The target is a DUF4258 domain-containing protein, and the binder is a nanobody. Structures and outcomes alike were computed, and nobody has tested at the bench whether any of these designs binds.

Target sequence: MIVESIRLRRKIKEKIETKHSITLIEIEKVLLENNPKFRKAKDCFIGMGLWKRHLTIFFNYNAKVKEAGIITAYPSSKWQIKLYKQMK

Starting design: QVQLVESGGGSVQAGGSLRLSCAASGTTGYISEWGWFRQAPGKEREGVAALLVFFGKRYYADSVKGRFTVSLDNAKNTVYLQMNSLKPEDTALYYCAAIVLRIISEDDRDPNYYWGQGTQVTVSA

Predicted complex (target, then binder):
Amino acid sequence: MIVESIRLRRKIKEKIETKHSITLIEIEKVLLENNPKFRKAKDCFIGMGLWKRHLTIFFNYNAKVKEAGIITAYPSSKWQIKLYKQMK
Amino acid sequence: QVQLVESGGGSVQAGGSLRLSCAASGTTGYISEWGWFRQAPGKEREGVAALLVFFGKRYYADSVKGRFTVSLDNAKNTVYLQMNSLKPEDTALYYCAAIVLRIISEDDRDPNYYWGQGTQVTVSA
């Protein structure tokens, strides 16, 4: 999976900034540049990666334009970090 | 809201077994991760076992591998920790934790971390 752009709706942006101090720049660095690892969940996708800190990001993916529509993001748990290190 | 309640703690002799349970109630979303943690007196809390639900992946601390097993009953929204071949060094207060993705809308989830109050496990020589 390749992510080329991020769609981040205002309500979601405000929530994750308020709750976790996560910015659009962090999401972009994780999903577009810094060796993200992806998995399909039940009805969406999960991206994990490290830029300044390790994030877990849930998103909808539009394969036609390679766009990730952000559902939520939060700092990864230690077990998610361990999983990331074991993934190809 | 979401509450996690541990049970199954108690006292047992070394070599014995216990099964801890953690029941989640008040959930309106997906539980993406379950964790078991423990804290012995004078020590920091440590992760013991985890179940990463969306990845189907289980993790164990090195000190408990081969002796402890985490499992999930989706119908009861309950995670278990089977503890076999218990040692005195397993004596601790055991906590359940979960990451819950609350459904806000089709395109919005609200992740929160929840902790139980803990259940005491005491292993005598």
């Amino acid at each position: 999976m390749i992510v080329e752009s991020i769609r981040l709706r205002r309500k979601i942006k405000e929530k994750i900034e308020t709750k976790h101090s996560i910015t659009l720049i962090e999401i972009e660095k994780v999903l577009l540049e810094n060796n993200p690892k992806f998995r399909k969940a039940k009805d969406c996708f999960i991206g994990m990666g490290l830029w300044k800190r390790h994030l877990t990001i849930f998103f909808n993916y539009n394969a036609k334009v390679k766009e990730a529509g952000i559902i939520t993001a939060y700092p990864s748990s230690k077990w998610q970090i361990k999983l990331y290190k074991q993934m190809k | 809201q979401v509450q996690l309640v541990e049970s199954g703690g108690g006292s047992v002799q070394a070599g014995g077994s216990l099964r801890l349970s953690c029941a989640a109630s008040g959930t309106t979303g997906y539980i993406s991760e379950w964790g078991w943690f423990r804290q012995a007196p004078g020590k920091e809390r440590e992760g013991v076992a985890a179940l990463l639900v969306f990845f189907g992946k289980r993790y164990y601390a090195d000190s408990v591998k081969g002796r402890f097993t985490v499992s999930l009953d989706n119908a009861k929204n309950t995670v278990y920790l089977q503890m076999n071949s218990l040692k005195p060094e397993d004596t601790a207060l055991y906590y359940c934790a979960a990451i819950v993705l609350r459904i806000i809308s089709e395109d919005d989830r609200d992740p929160n971390y929840y902790w139980g109050q803990g259940t005491q496990v005491t292993v005598s020589a």

Residues were numbered sequentially along each chain, not by an antibody scheme. The starting design sat across a mixed surface of the target. Its CDR2 placed Ala50, Leu52, Phe54, Phe55 and Tyr59 against a greasy area that included the target's Ile46, Met48, Phe58, Trp79 and Leu83. Its CDR3 brought Asp108 and Asp110 to the target's Lys15 and Lys19, while Arg109 paired with the target's Asp43. Glu33 in CDR1 hydrogen-bonded to the target's Ser77 and touched its Trp79.

## Variant 1: P111A

The predicted consequence of P111A was strengthened binding, so it became the best design so far. Residue 111 sits late in CDR3. Pro111 had touched the target's Thr72 and Tyr74, and its backbone hydrogen-bonded to the target's Lys19. Ala111 kept that bond and the Tyr74 contact but lost Thr72. Elsewhere, Glu33 gained a hydrogen bond to the target's Gln80, and the backbones of Arg109 and the target's Ile71 became bonded. The smaller, less rigid alanine may have let the loop settle better.

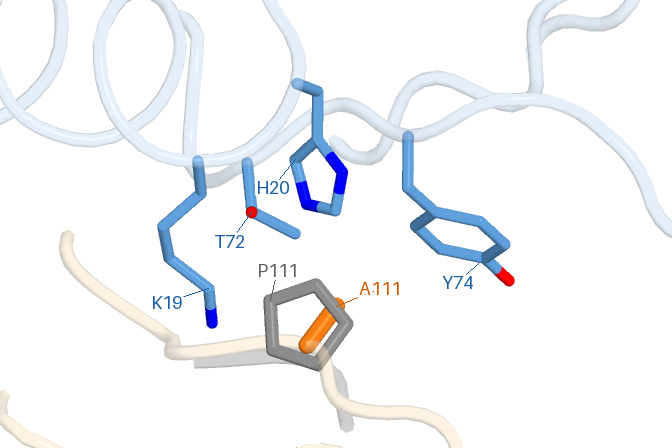
Close-up of P111A, with the old side chain in gray, the new one in orange and the target's Lys19, His20, Thr72 and Tyr74 in blue. In every panel, a dashed line is a polar contact in that particular model; the text follows the consensus of the predictions, so the two can differ.

## Variant 2: D107N

The binder bearing D107N was predicted to engage the target about as tightly as the best design so far, which stayed unchanged. In CDR3, Asp107 lay near the target's Arg9 and Asn60 without a firm contact. Asn107 formed a hydrogen bond to Asn60. One polar side chain had replaced another of similar size, which probably explains the small effect.

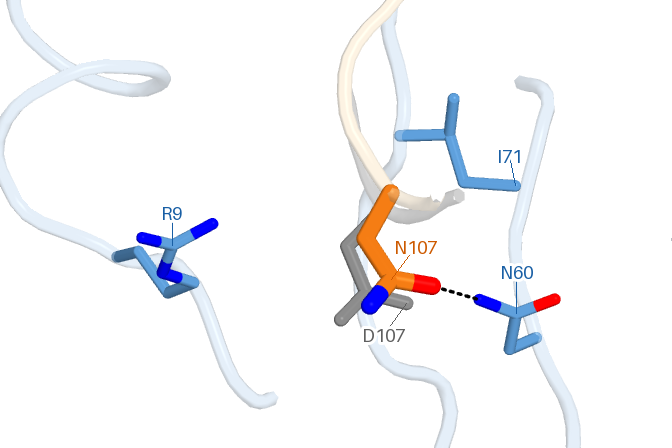
Close-up of D107N beside the target's Arg9, Asn60 and Ile71.

## Variant 3: E33Q

With E33Q in place, the target was predicted to be engaged far worse than by the best design so far, and the substitution was dropped. Glu33, in CDR1, had hydrogen-bonded to the target's Ser77 and Gln80 and packed against its Trp79. Gln33 kept the Ser77 bond and touched Gln80, but lost Trp79. Arg109 also lost backbone bonds to the target's Lys15 and Ile71. The missing negative charge may have mattered, though these contacts do not fully account for so large a drop.

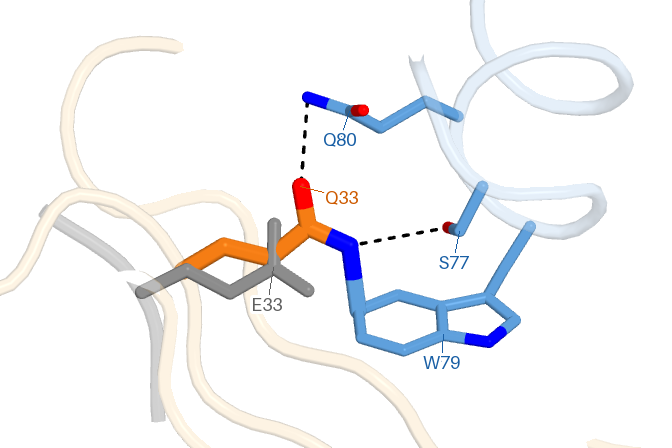
Close-up of E33Q beside the target's Ser77, Trp79 and Gln80.

## Variant 4: D108W

Of the two, the best design so far and the D108W variant, neither was predicted to be the clearly better binder, so the former was kept. Asp108 in CDR3 had formed salt bridges with the target's Lys11 and Lys15 and touched its Ile12. Trp108 lay against the same three residues without the charge pairing. Broad aromatic contact probably made up for the lost salt bridges.

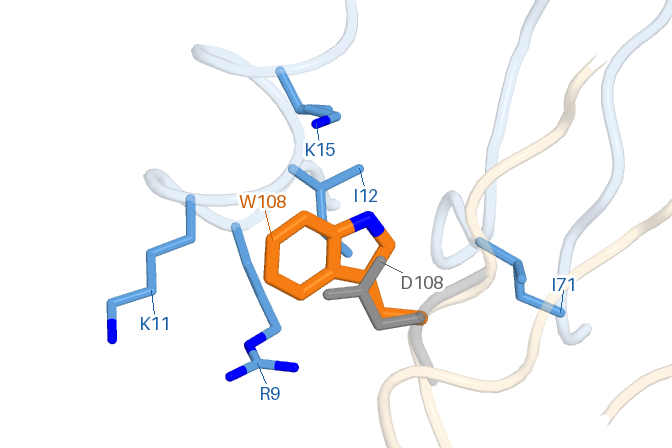
Close-up of D108W beside the target's Arg9, Lys11, Ile12, Lys15 and Ile71.

## Variant 5: L52S and F55W

Together, L52S and F55W appeared to impair binding severely in the prediction, and neither was carried forward. Both positions are in CDR2. Leu52 had packed against the target's Trp79, Gln80 and Leu83, whereas Ser52 was left with only a marginal approach to Leu83. Trp55 kept all of Phe55's contacts, with the target's Arg39, Ile46, Met48 and Leu83. The contacts point towards the small, polar serine as the likelier problem, but this pair alone could not separate the two.

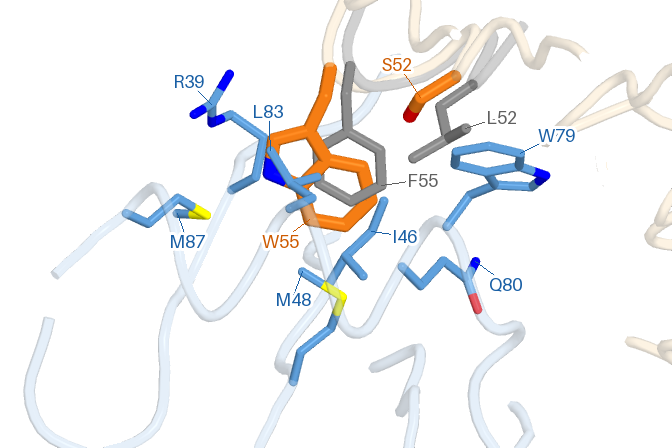
Close-up of L52S and F55W beside the target's Arg39, Ile46, Met48, Trp79, Gln80, Leu83 and Met87.

## Variant 6: F55G and Y113N

Once F55G and Y113N were in the sequence, affinity was predicted to be lower, and the best design so far stood. In CDR2, Gly55 lost every contact Phe55 had made with the target's Arg39, Ile46, Met48 and Leu83. Tyr113, at the end of CDR3, had only skirted the target around Tyr74 to Ser77, and Asn113 made no steady contact. Losing the aromatic ring at 55 is the more plausible cause, although the two substitutions were not tested apart.

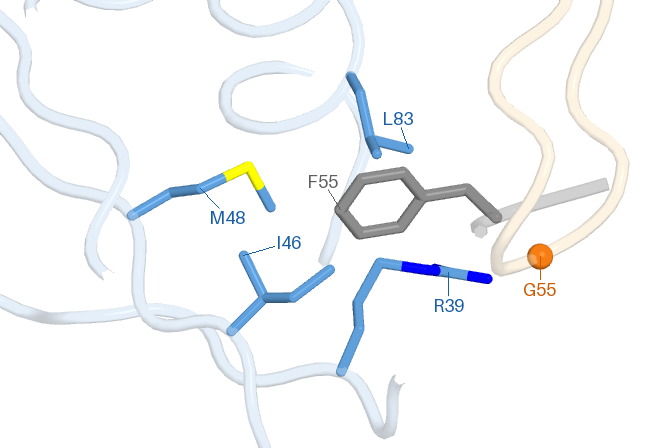
Close-up of F55G beside the target's Arg39, Ile46, Met48 and Leu83.

## Variant 7: R109Y

The predicted consequence of R109Y was strengthened binding, and it joined P111A in the best design so far. Arg109, in the middle of CDR3, had paired with the target's Asp43 and packed on its Ile71. Tyr109 gave up the salt bridge but packed against the target's Cys44, Phe58, Ile71 and Thr72, while the backbone bonds to Lys15, Ile71 and Thr72 remained. An aromatic ring probably suited this largely nonpolar patch better than a charged chain.

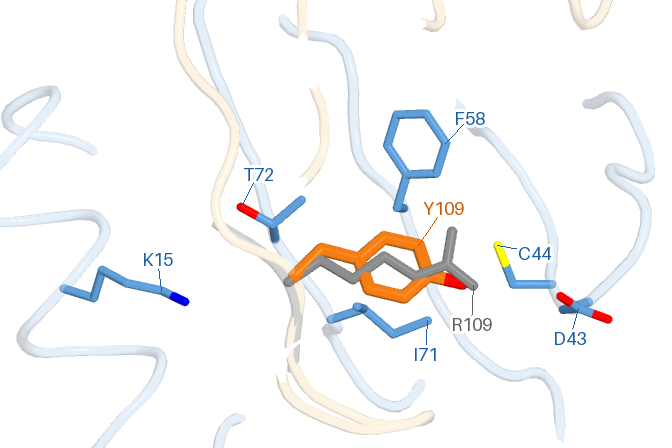
Close-up of R109Y beside the target's Lys15, Asp43, Cys44, Phe58, Ile71 and Thr72.

## Variant 8: D107N

Made again, now alongside Tyr109, the binder bearing D107N was predicted to engage the target about as tightly as the best design so far, which did not change. Asp107 and Asn107 each hydrogen-bonded to the target's Asn60. With that contact preserved, the charge at 107 seemed to matter little.

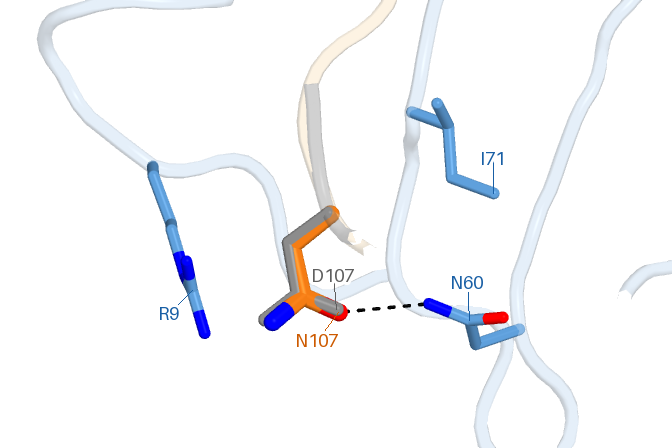
Close-up of D107N, made alongside Tyr109, beside the target's Arg9, Asn60 and Ile71.

## Variant 9: F54Y and D107N

With F54Y and D107N in place, the target was predicted to be engaged worse than by the best design so far, and both were left out. Asn107 again bonded to the target's Asn60, and D107N alone had just proved neutral, so F54Y was the likely cause. In CDR2, Tyr54 kept Phe54's contacts with the target's Ile46 and Phe58 and added Ala41. The contacts therefore do not explain the loss; the added polar hydroxyl may simply have been unwelcome in greasy surroundings.

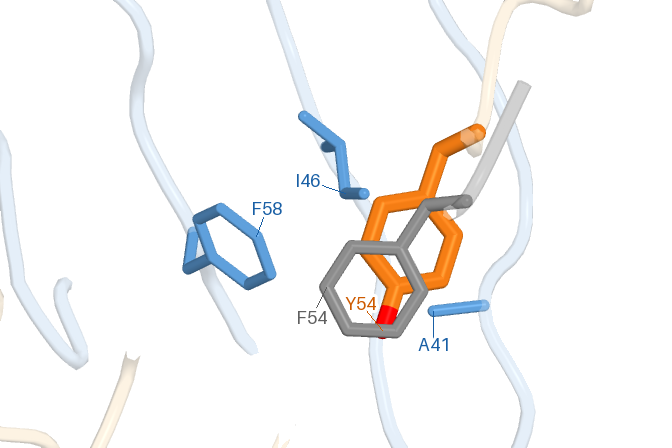
Close-up of F54Y beside the target's Ala41, Ile46 and Phe58.

## Variant 10: K57T

Of the two, the best design so far and the K57T variant, neither was predicted to bind clearly better, and Lys57 was retained. This CDR2 residue had only grazed the target's Leu83 and Gln86, and Thr57 only grazed Leu83. Elsewhere, Glu33 regained Trp79, and the binder's Lys65 no longer crowded the target's Lys82. A residue so loosely engaged probably had little to lose.

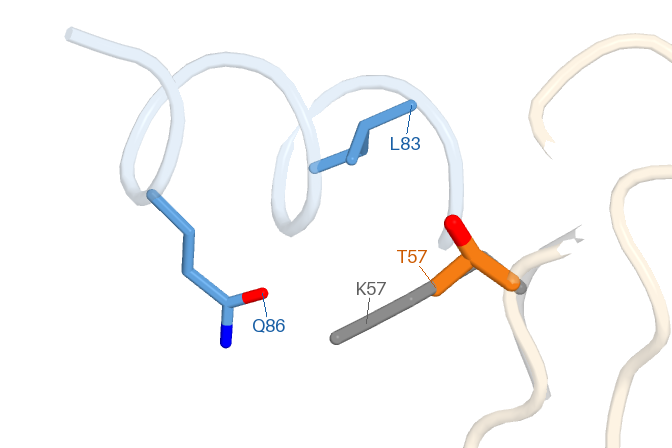
Close-up of K57T beside the target's Leu83 and Gln86.

## Variant 11: Y59L and A111S

Together, Y59L and A111S appeared to have almost no effect on predicted binding, and the best design so far stayed as it was. In CDR2, Leu59 kept Tyr59's packing on the target's Trp79, Lys82 and Leu83 but lost its hydrogen bonds to Gln86 and the backbone of Leu83. In CDR3, Ser111 kept Ala111's contacts with the target's Lys19 and Tyr74. The retained nonpolar packing may have been enough at 59, though a paired test could hide opposing effects.

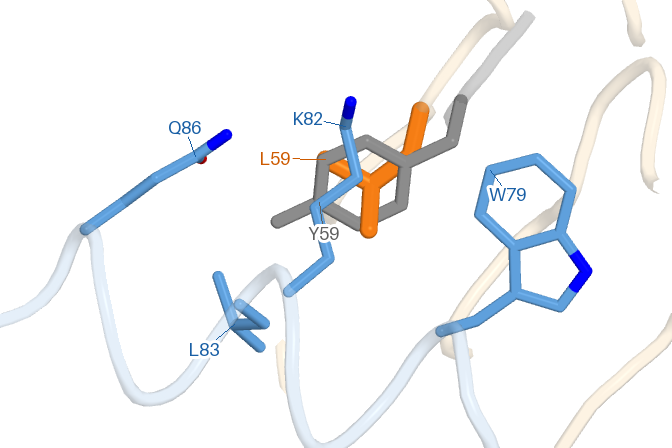
Close-up of Y59L beside the target's Trp79, Lys82, Leu83 and Gln86.

## Variant 12: L52Q

Once L52Q was in the sequence, affinity was predicted to be far lower, and Leu52 was kept. In CDR2, Leu52 had packed on the target's Trp79, Gln80 and Leu83. The model of the Gln52 variant was too uncertain for its contacts to be read. A polar side chain probably could not replace leucine against this greasy surface.

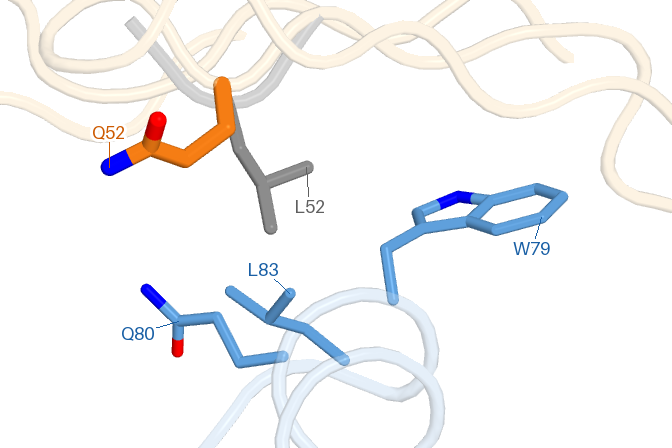
L52Q laid onto the earlier design's pose, beside the target's Trp79, Gln80 and Leu83.

## Variant 13: D107E

The predicted consequence of D107E was preserved binding, with no change to the best design so far. In CDR3, the longer Glu107 exchanged Asp107's hydrogen bond to the target's Asn60 for a salt bridge with its Arg9. One polar contact seemingly stood in for the other.

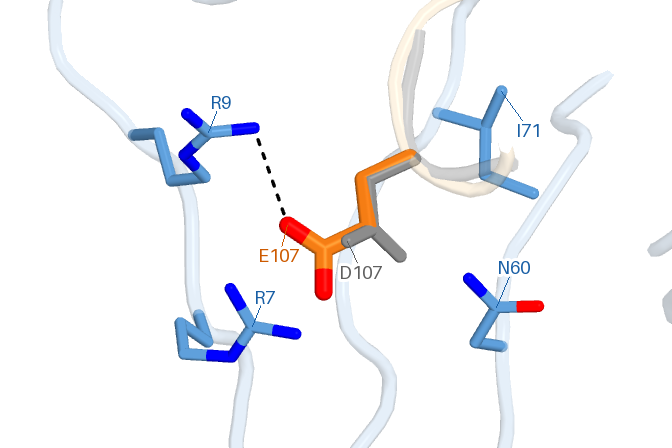
Close-up of D107E beside the target's Arg7, Arg9, Asn60 and Ile71.

## Variant 14: S32P and E106P

The binder bearing S32P and E106P was predicted to engage the target more tightly than the best design so far, and both substitutions were carried forward. In CDR1, Ser32 had merely approached the target's Tyr74, whereas Pro32 packed on its Phe58. In CDR3, residue 106 kept its backbone hydrogen bond to the target's Asn60. Tyr109 lost its Phe58 contact, while Phe55 gained Met87. Nonpolar contact from Pro32 may have helped, but the pair was not separated.

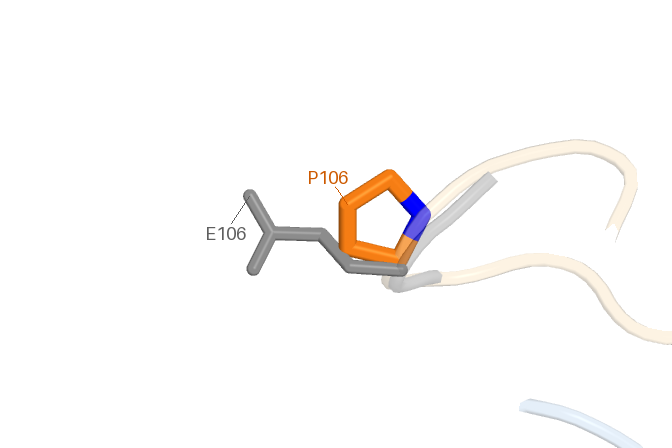
Close-up of E106P, where no target residue is close enough to be drawn.

## Variant 15: N112D

With N112D in place, the target was predicted to be engaged about as well as by the best design so far, which was kept. Asn112, late in CDR3, had hydrogen-bonded to the target's Lys19. Asp112 formed a salt bridge with it, while Ala111's backbone bond moved from Lys19 to the target's His20. The extra charge may have added little because Asp110 already paired with Lys19.

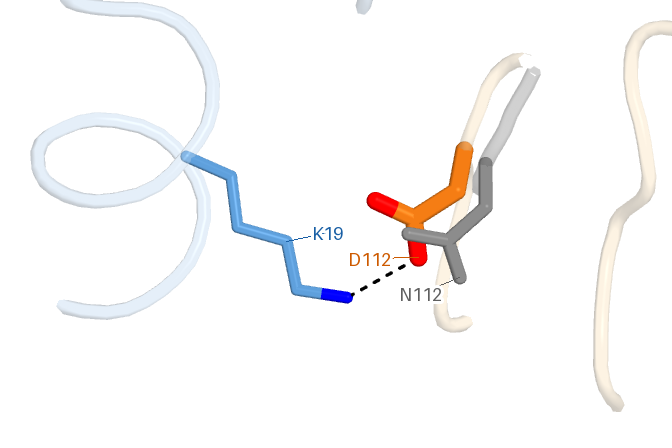
Close-up of N112D beside the target's Lys19.

## Variant 16: Y30L

Of the two, the best design so far and the Y30L variant, neither was predicted to be clearly better, so Tyr30 stayed. In CDR1, Tyr30 had packed on the target's Lys42 and hydrogen-bonded to its Asp43. Leu30 lost that bond and nearly all the packing, while Tyr109 gained a backbone bond to the target's Lys15. Tyr30's contacts probably contributed little.

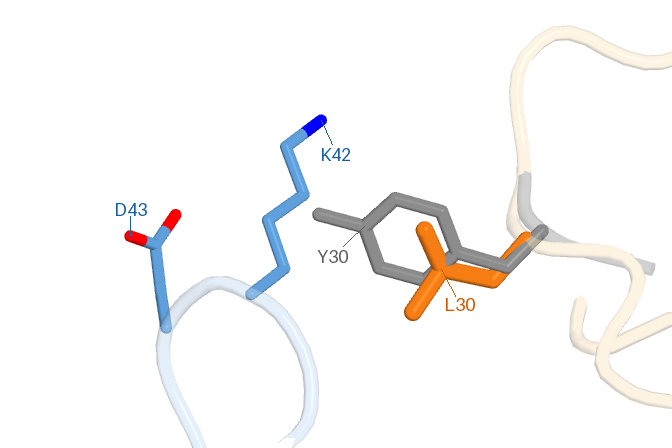
Close-up of Y30L beside the target's Lys42 and Asp43.

## Variant 17: P106A

P106A appeared to have almost no effect on predicted binding, and Pro106 was retained. This CDR3 residue met the target through its backbone, which kept its hydrogen bond to the target's Asn60 with either side chain. That probably explains the tie.

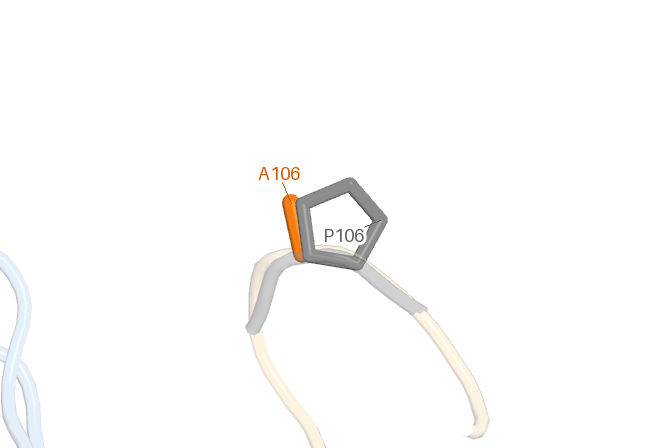
Close-up of P106A, where no target residue is close enough to be drawn.

## The overall best

The best design overall carried S32P, E106P, R109Y and P111A, and was predicted to bind far better than the starting design.

Final design: QVQLVESGGGSVQAGGSLRLSCAASGTTGYIPEWGWFRQAPGKEREGVAALLVFFGKRYYADSVKGRFTVSLDNAKNTVYLQMNSLKPEDTALYYCAAIVLRIISPDDYDANYYWGQGTQVTVSA

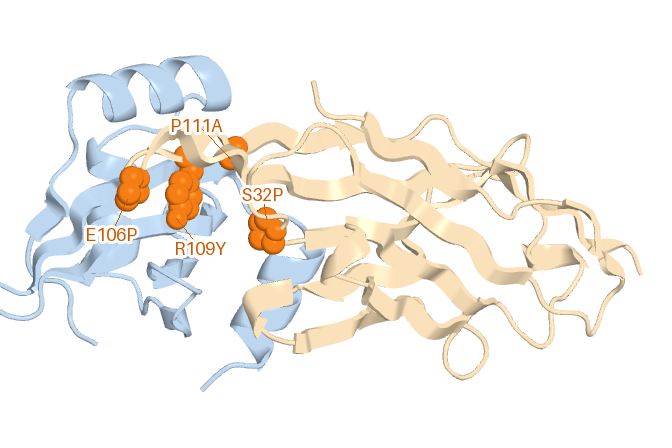
The whole final complex, with the target in pale blue, the binder in pale orange and the side chains that differ from the start as orange spheres.

## What this target wants from a binder

The predictions favored a nonpolar CDR2. Leucine at 52, against the target's Trp79, Gln80 and Leu83, was the clearest need: glutamine was far worse, and serine was far worse in a pair. Phenylalanine was favored at 54 over tyrosine. An aromatic residue at 55 looked valuable, since glycine was worse in a pair, but tryptophan there was never tested alone.

In CDR1, glutamate at 33 was strongly favored over glutamine. In CDR3, tyrosine at 109 suited the nonpolar patch around the target's Cys44 and Ile71 better than arginine, and alanine at 111 was preferred to proline. Proline at 32 and 106 helped as a pair, with the credit undivided.

Positions 30, 57, 106, 107, 108 and 112 tolerated the single changes tried, including the loss of a salt bridge at 108. The main things to avoid were polar replacements at 52 and loss of the charge at 33.